# A nanobody against YbeD from Piscirickettsia

The target, YbeD: MKTDNFKELLEENYTWPAEYPFKFIVPKDQIDLVLALFPEQMVKQTPSKKGNYISISCKKWVQSSEAVLALYEQAAQIQGLISL

The starting nanobody, numbered sequentially along its chain: QLQLQESGPGLVKPSETLSLTCTVSGGSINLRKDHWGWIRQPPGKGLEWIGHILLDEYTEYNPSLENRVTISVDTSKNQFSLKLSSVTAADTAVYYCARLSPVLPLPGKVRVEYRGQGTLVTVSS

Modelled complex:
């Protein structure tokens, strides 16, 4: 992920603090790792048609573009994760 | 090189279901790598994302259409399809099948990597 361009797009499209809509898809056996990124938050989980993947949606208040980038960097460590 | 071709009826009656198929050639549908989906352009208007399918048939749809849209895939035929139910004249558009990618950090926006030449579908009694 090219952080400079991504950060510029965040700054152009958001004024911080803001509610950012995180959405990820992971293999079902990786779900606990994704949930750990959103402790004590309401997340929406949607399984794929065949059940091998789960999408996670969370609208999270974040203080800065750096906080968004940090969460994406943590998420990138999860095998098979796709950001939406 | 990758080519996508739309097929299906060009005329659909109101209240019926619009049904289109996309045949992919010059490459394979790889649901683990790519998003496969549909966009449309109503007359005189901009492109509108309809939805896409990826992975083991996880679908994501435009919220304005999601109650009426079904996208499916048949990887053995290298095809994917669109069904849009309960159509009205507002659904008249040029429909394109496409390989798409998300535009992060802009949720709900997609980039068109490849698309077909498009097929006009007219909804008329």
């Amino acid at each position: 992920m090219k952080t400079d361009n991504f950060k510029e797009l965040l700054e152009e499209n958001y004024t911080w603090p803001a509610e950012y809509p995180f959405k990820f898809i992971v293999p079902k056996d990786q779900i606990d790792l994704v949930l750990a990124l959103f402790p004590e938050q309401m997340v929406k989980q949607t399984p794929s048609k065949k059940g091998n993947y789960i999408s996670i949606s969370c609208k999270k208040w974040v203080q800065s573009s750096e906080a968004v980038l940090a969460l994406y960097e943590q998420a990138a460590q999860i095998q098979g994760l796709i950001s939406l | 090189q990758l080519q996508l071709q739309e097929s299906g009826p060009g005329l659909v009656k109101p209240s019926e279901t619009l049904s289109l198929t996309c045949t992919v050639s010059g490459g394979s549908i790889n649901l683990r790598k790519d998003h496969w989906g549909w966009i449309r352009q109503p007359p005189g208007k901009g492109l509108e994302w309809i939805g896409h399918i990826l992975l083991d048939e996880y679908t994501e749809y435009n919220p304005s259409l999601e109650n009426r849209v079904t996208i499916s895939v048949d990887t053995s035929k290298n095809q994917f399809s669109l069904k849009l139910s309960s159509v009205t004249a507002a659904d008249t558009a040029v429909y394109y099948c496409a390989r798409l990618s998300p535009v992060l950090p802009l949720p709900g926006k997609v980039r068109v990597e490849y698309r077909g030449q498009g097929t006009l579908v007219t909804v008329s009694s």

Every structure and binding outcome here came from computational prediction, and none was measured.

## The CDR2 and CDR3 contacts

Let's begin with L54D/L104P, made with the starting design as the template. The binder's L54, in CDR2, only grazed target I82, while L104, in CDR3, rested against target F6, S83 and L84. Following these mutations, the modelled complex showed severely impaired binding. No reliable pose emerged, and we could not apportion the loss between the two.

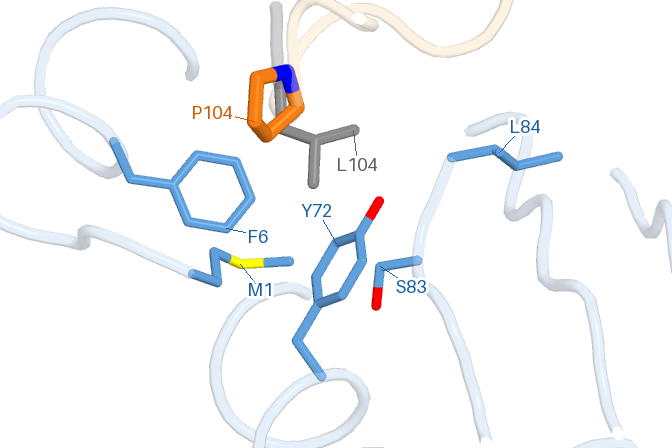
L104P beside target F6, Y72, S83 and L84, with the old side chain gray, the new one orange and target residues blue. These views use one predicted model apiece and draw its polar contacts as dashes; some don't hold up in repeat predictions, and the text doesn't count them.

L55I/D56P changed two CDR2 neighbours. L55 lay against target I25, Y53 and I82, and D56 hydrogen-bonded to target S48 and N52. The target was predicted to be bound less well than by the template. The pose was uncertain, but proline cannot supply aspartate's side-chain hydrogen bonds, which may have contributed.

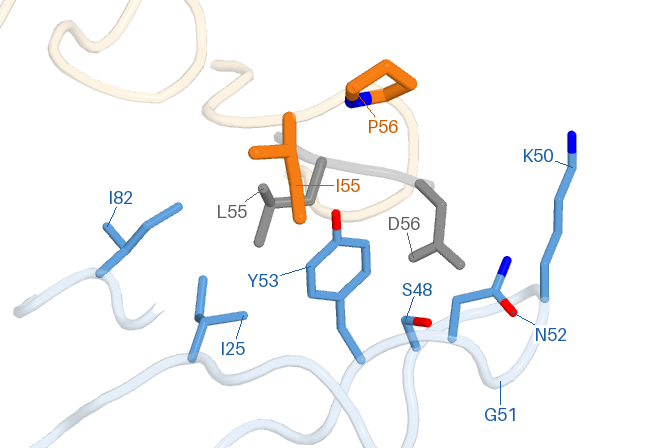
L55I/D56P with target I25, S48, N52, Y53 and I82.

L54F put an aromatic ring where leucine had brushed target I82. It was likely a setback. The binder could not be placed with confidence, so the contacts offered no explanation.

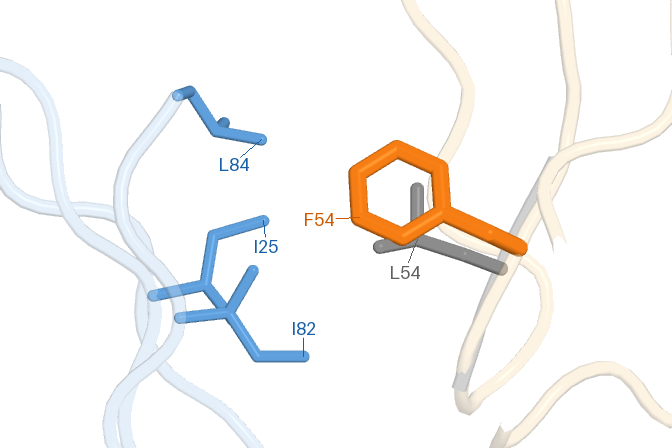
L54F near target I25, I82 and L84.

P105N replaced a CDR3 proline nestled among target F6, L9, L10 and Y20. When its binding was evaluated, the computed call was unfavorable. Without a dependable structure, we could only infer that a polar amide suited this greasy patch poorly.

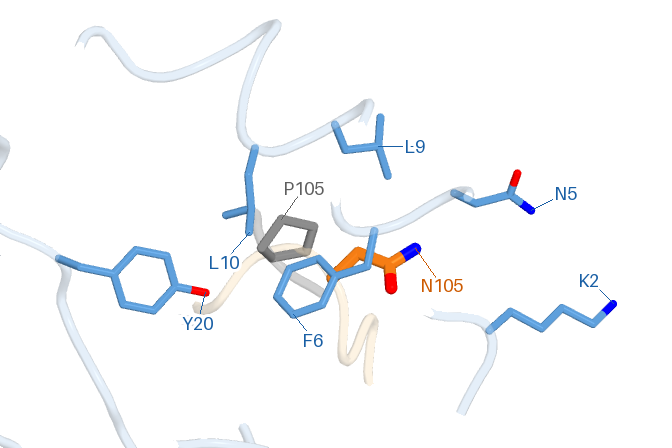
P105N among target F6, L9, L10 and Y20.

D56I/P107V removed both the aspartate bonded to target S48 and N52 and the proline resting on target P21. With these mutations in place, predicted binding fell sharply. No trustworthy pose remained; lost hydrogen bonds, a looser CDR3 or both could have been responsible.

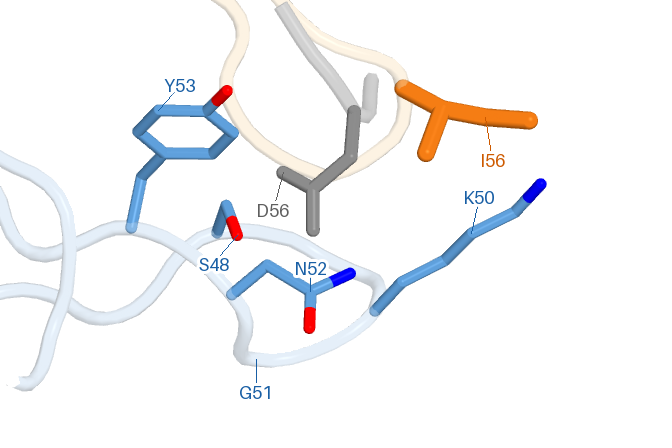
D56I, laid onto the template's pose, with target S48, K50, N52 and Y53.

L54P took us back to the leucine at the fringe of target I82. Following this mutation, the complex showed weaker predicted binding. Its geometry was unresolved. Since phenylalanine had also fared poorly here, leucine perhaps helped to shape CDR2 despite touching so little.

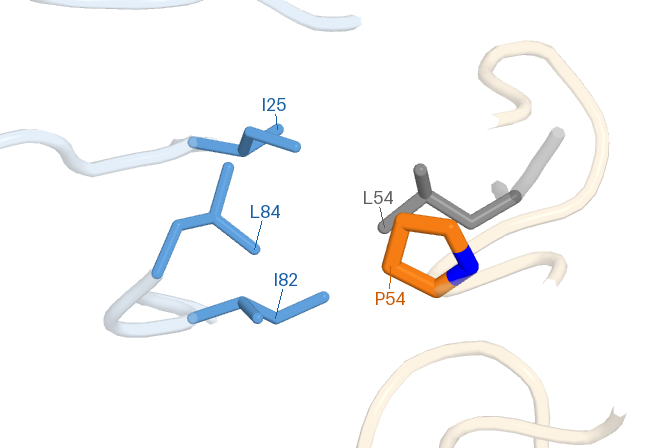
L54P near target I25, I82 and L84.

L55D put a charge where leucine had met target I25, Y53 and I82. The target was expected to be held far more weakly than by the template. There was no convincing pose, but stripping water from a carboxylate to bury it in a hydrophobic patch would plausibly be costly.

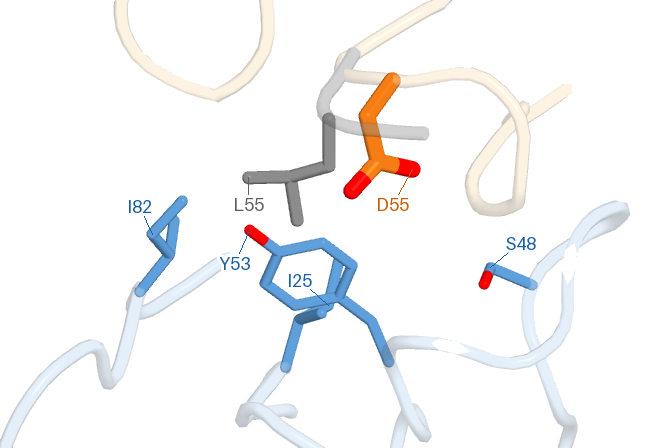
L55D, laid onto the template's pose, with target I25, Y53 and I82.

D56M/L104S exchanged the aspartate at target S48 and N52 for methionine, and the leucine at target F6, S83 and L84 for serine. The prediction marked it as a likely step backward. The arrangement was uncertain, and either mismatch could have mattered: a greasy residue at a polar site, or the reverse.

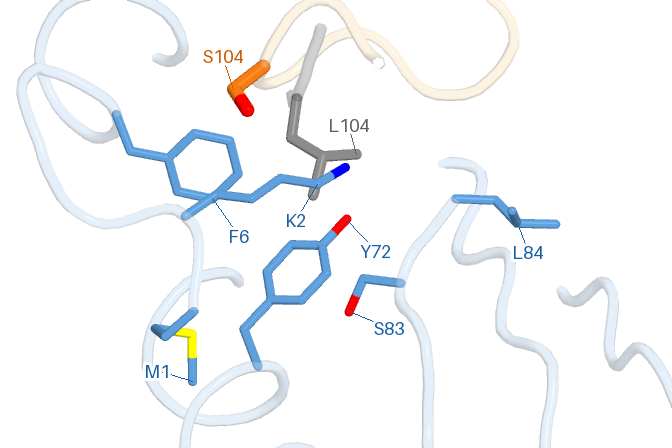
L104S beside target F6, Y72, S83 and L84.

L54F/D56H altered the light contact with target I82 together with the hydrogen-bonding partner of target S48 and N52. On evaluation, the predicted verdict was strongly unfavorable. No pose was secure, but the drop exceeded that of L54F alone, suggesting that histidine was a poor substitute for D56.

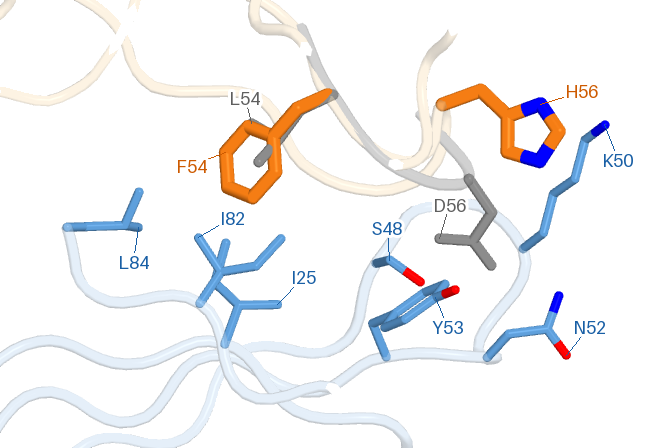
L54F/D56H, laid onto the template's pose, with target I25, S48, N52, Y53 and I82.

## Around target Y53 and the interface rim

R32Y/L55G changed a CDR1 arginine that hydrogen-bonded to target Y53, and removed the side chain facing target I25, Y53 and I82. With both in place, computed binding declined. The binder's position was unclear. Glycine would leave that hydrophobic patch uncovered, although the tyrosine may also have played a part.

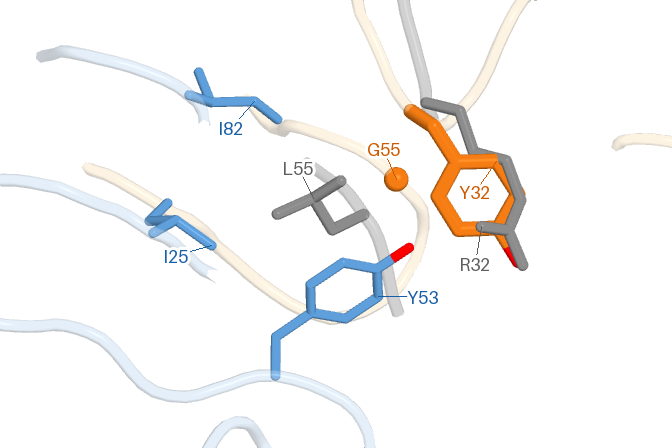
R32Y/L55G with target I25, Y53 and I82.

K109R swapped one positive residue for another at a CDR3 position with no persistent target contact. The modelled complex showed essentially unchanged binding. Arginine found no lasting partner either, which probably explained the indifference, even though the binder's P105 lost its contact with target Y20.

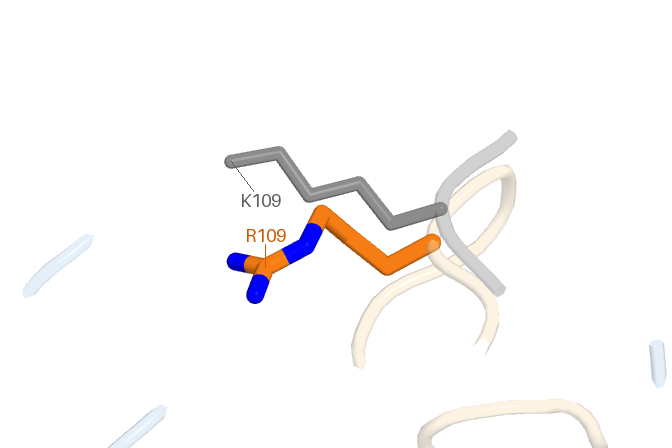
K109R, with no target residue close enough to draw.

R32P removed the arginine's hydrogen bond to target Y53. The target was predicted to be bound about as well as by the template, which remained the starting design. Proline skimmed target I82, and the binder's K33 and L54 settled against that residue. D56 lost some hydrogen bonds and packing but gained a salt bridge to target K50, so the changes may have balanced.

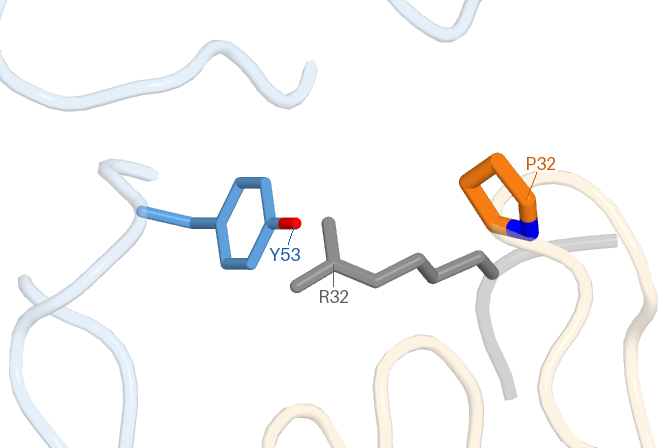
R32P next to target Y53.

## The hydrophobic patches and the lysine pair

L55V shortened the side chain lying against target I25, Y53 and I82. By prediction it was an improvement, and it became the template. Valine kept all three contacts. Next door, D56 gained packing against target S48 and a backbone-to-backbone hydrogen bond with target K50, and E57 also packed against that lysine. A β-branched residue may have seated CDR2 more snugly.

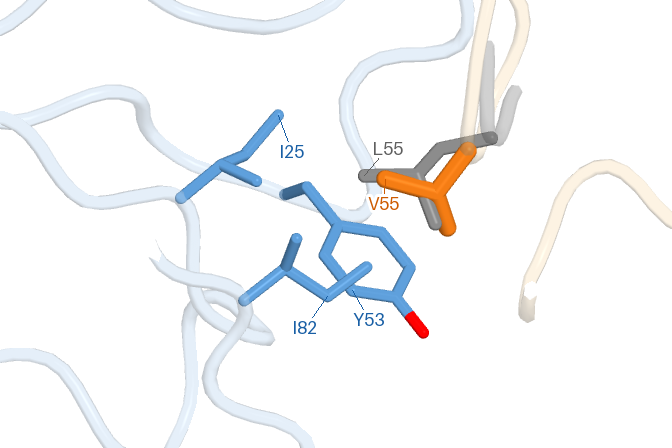
L55V against target I25, Y53 and I82.

E57Y/R111Q replaced a glutamate salt-bridged to target K49 and K50, plus a CDR3 arginine with no regular target partner. Assessed for binding, it drew an unfavorable prediction. Tyrosine still lay against both lysines but could not pair with their charges. That seemed the likelier cause, though neither mutation was tried alone.

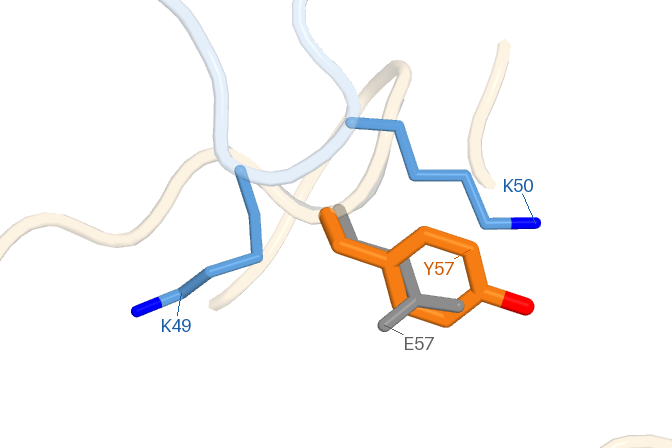
E57Y beside target K49 and K50.

V55I/P105G enlarged the residue facing target I25, Y53 and I82. It also removed the proline ring that touched target F6, L9, L10 and Y20, at a position whose backbone bonded to target Y14. With this pair in place, predicted binding rose substantially, and the mutant became the template.

Isoleucine kept valine's three partners, while glycine made backbone hydrogen bonds to both Y14 and Y20 of the target. The binder's Y58 gained a hydrogen bond to target K23 and contact with target T46, and L104 reached target Y72. Isoleucine may have filled its patch better, and glycine may have freed CDR3 to settle, but neither could be given sole credit.

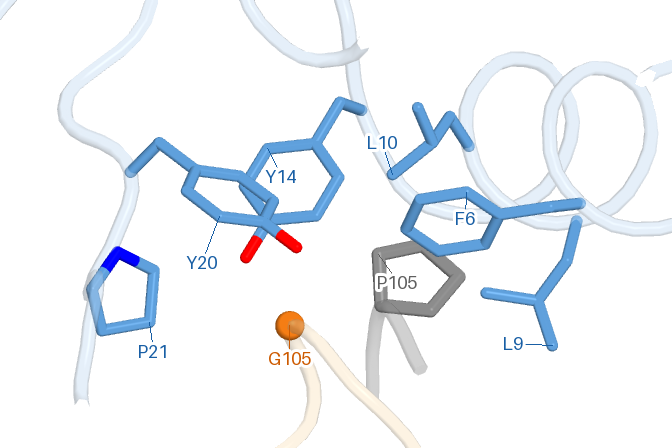
P105G among target F6, L9, L10, Y14 and Y20.

## The target's S48–N52 loop and its F6–N13 helix

D56P/L106E changed an aspartate that by now hydrogen-bonded to target S48, N52 and the backbone of K50 through N52, along with a leucine leaning on target L9 and N13. Following these mutations, the complex showed greatly impaired binding in the prediction. Neither new residue held a stable contact, and the binder's I55 slipped off target I25 and I82. E57 picked up bonds to target S48 and N52, apparently without making up the loss.

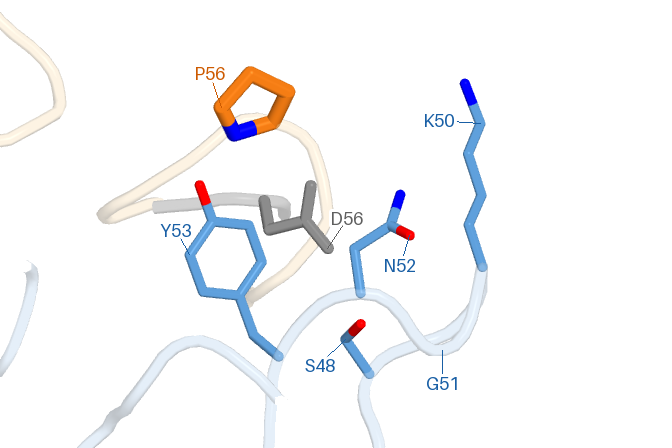
D56P with target S48, K50, G51, N52 and Y53.

D56M changed only the aspartate at the centre of that network. The target was predicted to be bound far less well than by the template. Methionine made no lasting contact, and the binder's E57 engaged target S48 while losing its salt bridge to K50. This loop appeared to need a compact hydrogen-bond acceptor.

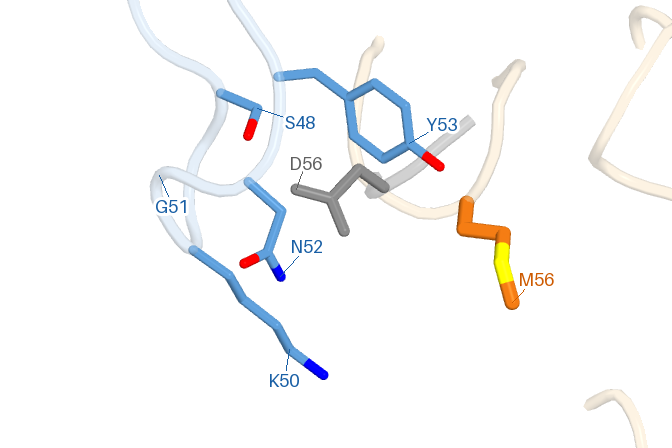
D56M with target S48, K50, G51, N52 and Y53.

D56E kept the charge facing the same loop but added a methylene. It too was a likely setback for predicted binding. Glutamate still bonded to target S48 and N52, but the bonds to the K50 and G51 backbone were gone. The carboxylate presumably softened the loss relative to methionine, while the extra length spoiled the fit.

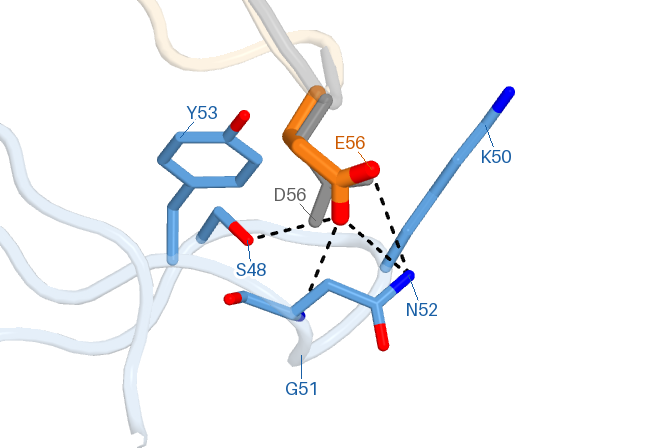
D56E with target S48, K50, G51, N52 and Y53.

G105D added a charged side chain where glycine's backbone had bonded to target Y14 and Y20. The computed call on its binding was unfavorable. Aspartate lost both bonds and scarcely reached target F6 and L9, while the binder's P102 and L104 came away from target L84. As with asparagine earlier, a polar side chain seemed ill suited to these hydrophobic surroundings.

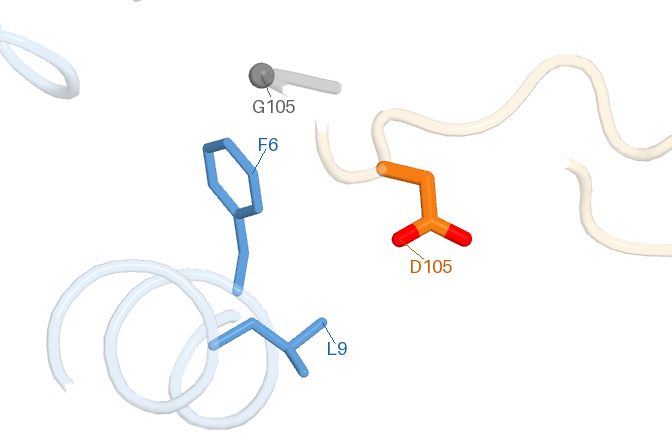
G105D near target F6 and L9, with the previous binder laid onto the new pose.

## What this target wants from a binder

The best design carried L55I/P105G relative to the start and was predicted to bind far better, with a confidently modelled interface: QLQLQESGPGLVKPSETLSLTCTVSGGSINLRKDHWGWIRQPPGKGLEWIGHILIDEYTEYNPSLENRVTISVDTSKNQFSLKLSSVTAADTAVYYCARLSPVLGLPGKVRVEYRGQGTLVTVSS

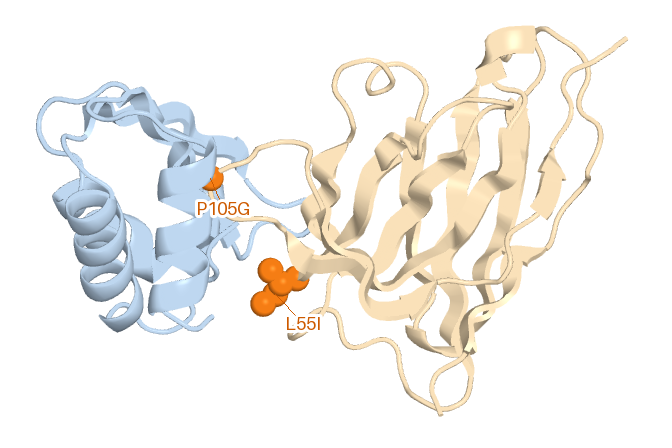
The whole final complex, with the target pale blue, the binder pale orange and the side chains changed from the start as orange spheres.

So what should we take away? In CDR2, the predictions favored a β-branched hydrophobic residue at 55, against target I25, Y53 and I82, and specifically aspartate at 56, bonded into the target's S48–N52 loop. Around them, the best design kept L54 against target L84, E57 and E60 paired with target K50 and K23 respectively, and Y58 hydrogen-bonded to target K23 and S55. Positions 58 and 60 were never varied, so their importance rested on contacts alone.

In CDR3, the favored design had glycine at 105, offering its backbone to target Y14 and Y20. On either side, leucines 104 and 106 and prolines 102 and 107 supplied hydrophobic packing. The binder's R32 and K109 each tolerated a substitution.

The predictions argued against aspartate at 55, aspartate or asparagine at 105, phenylalanine or proline at 54, and even a conservative replacement of D56. Giving up the charge at 57 or the leucines at 104 and 106 also looked risky, though that evidence came only from double mutants.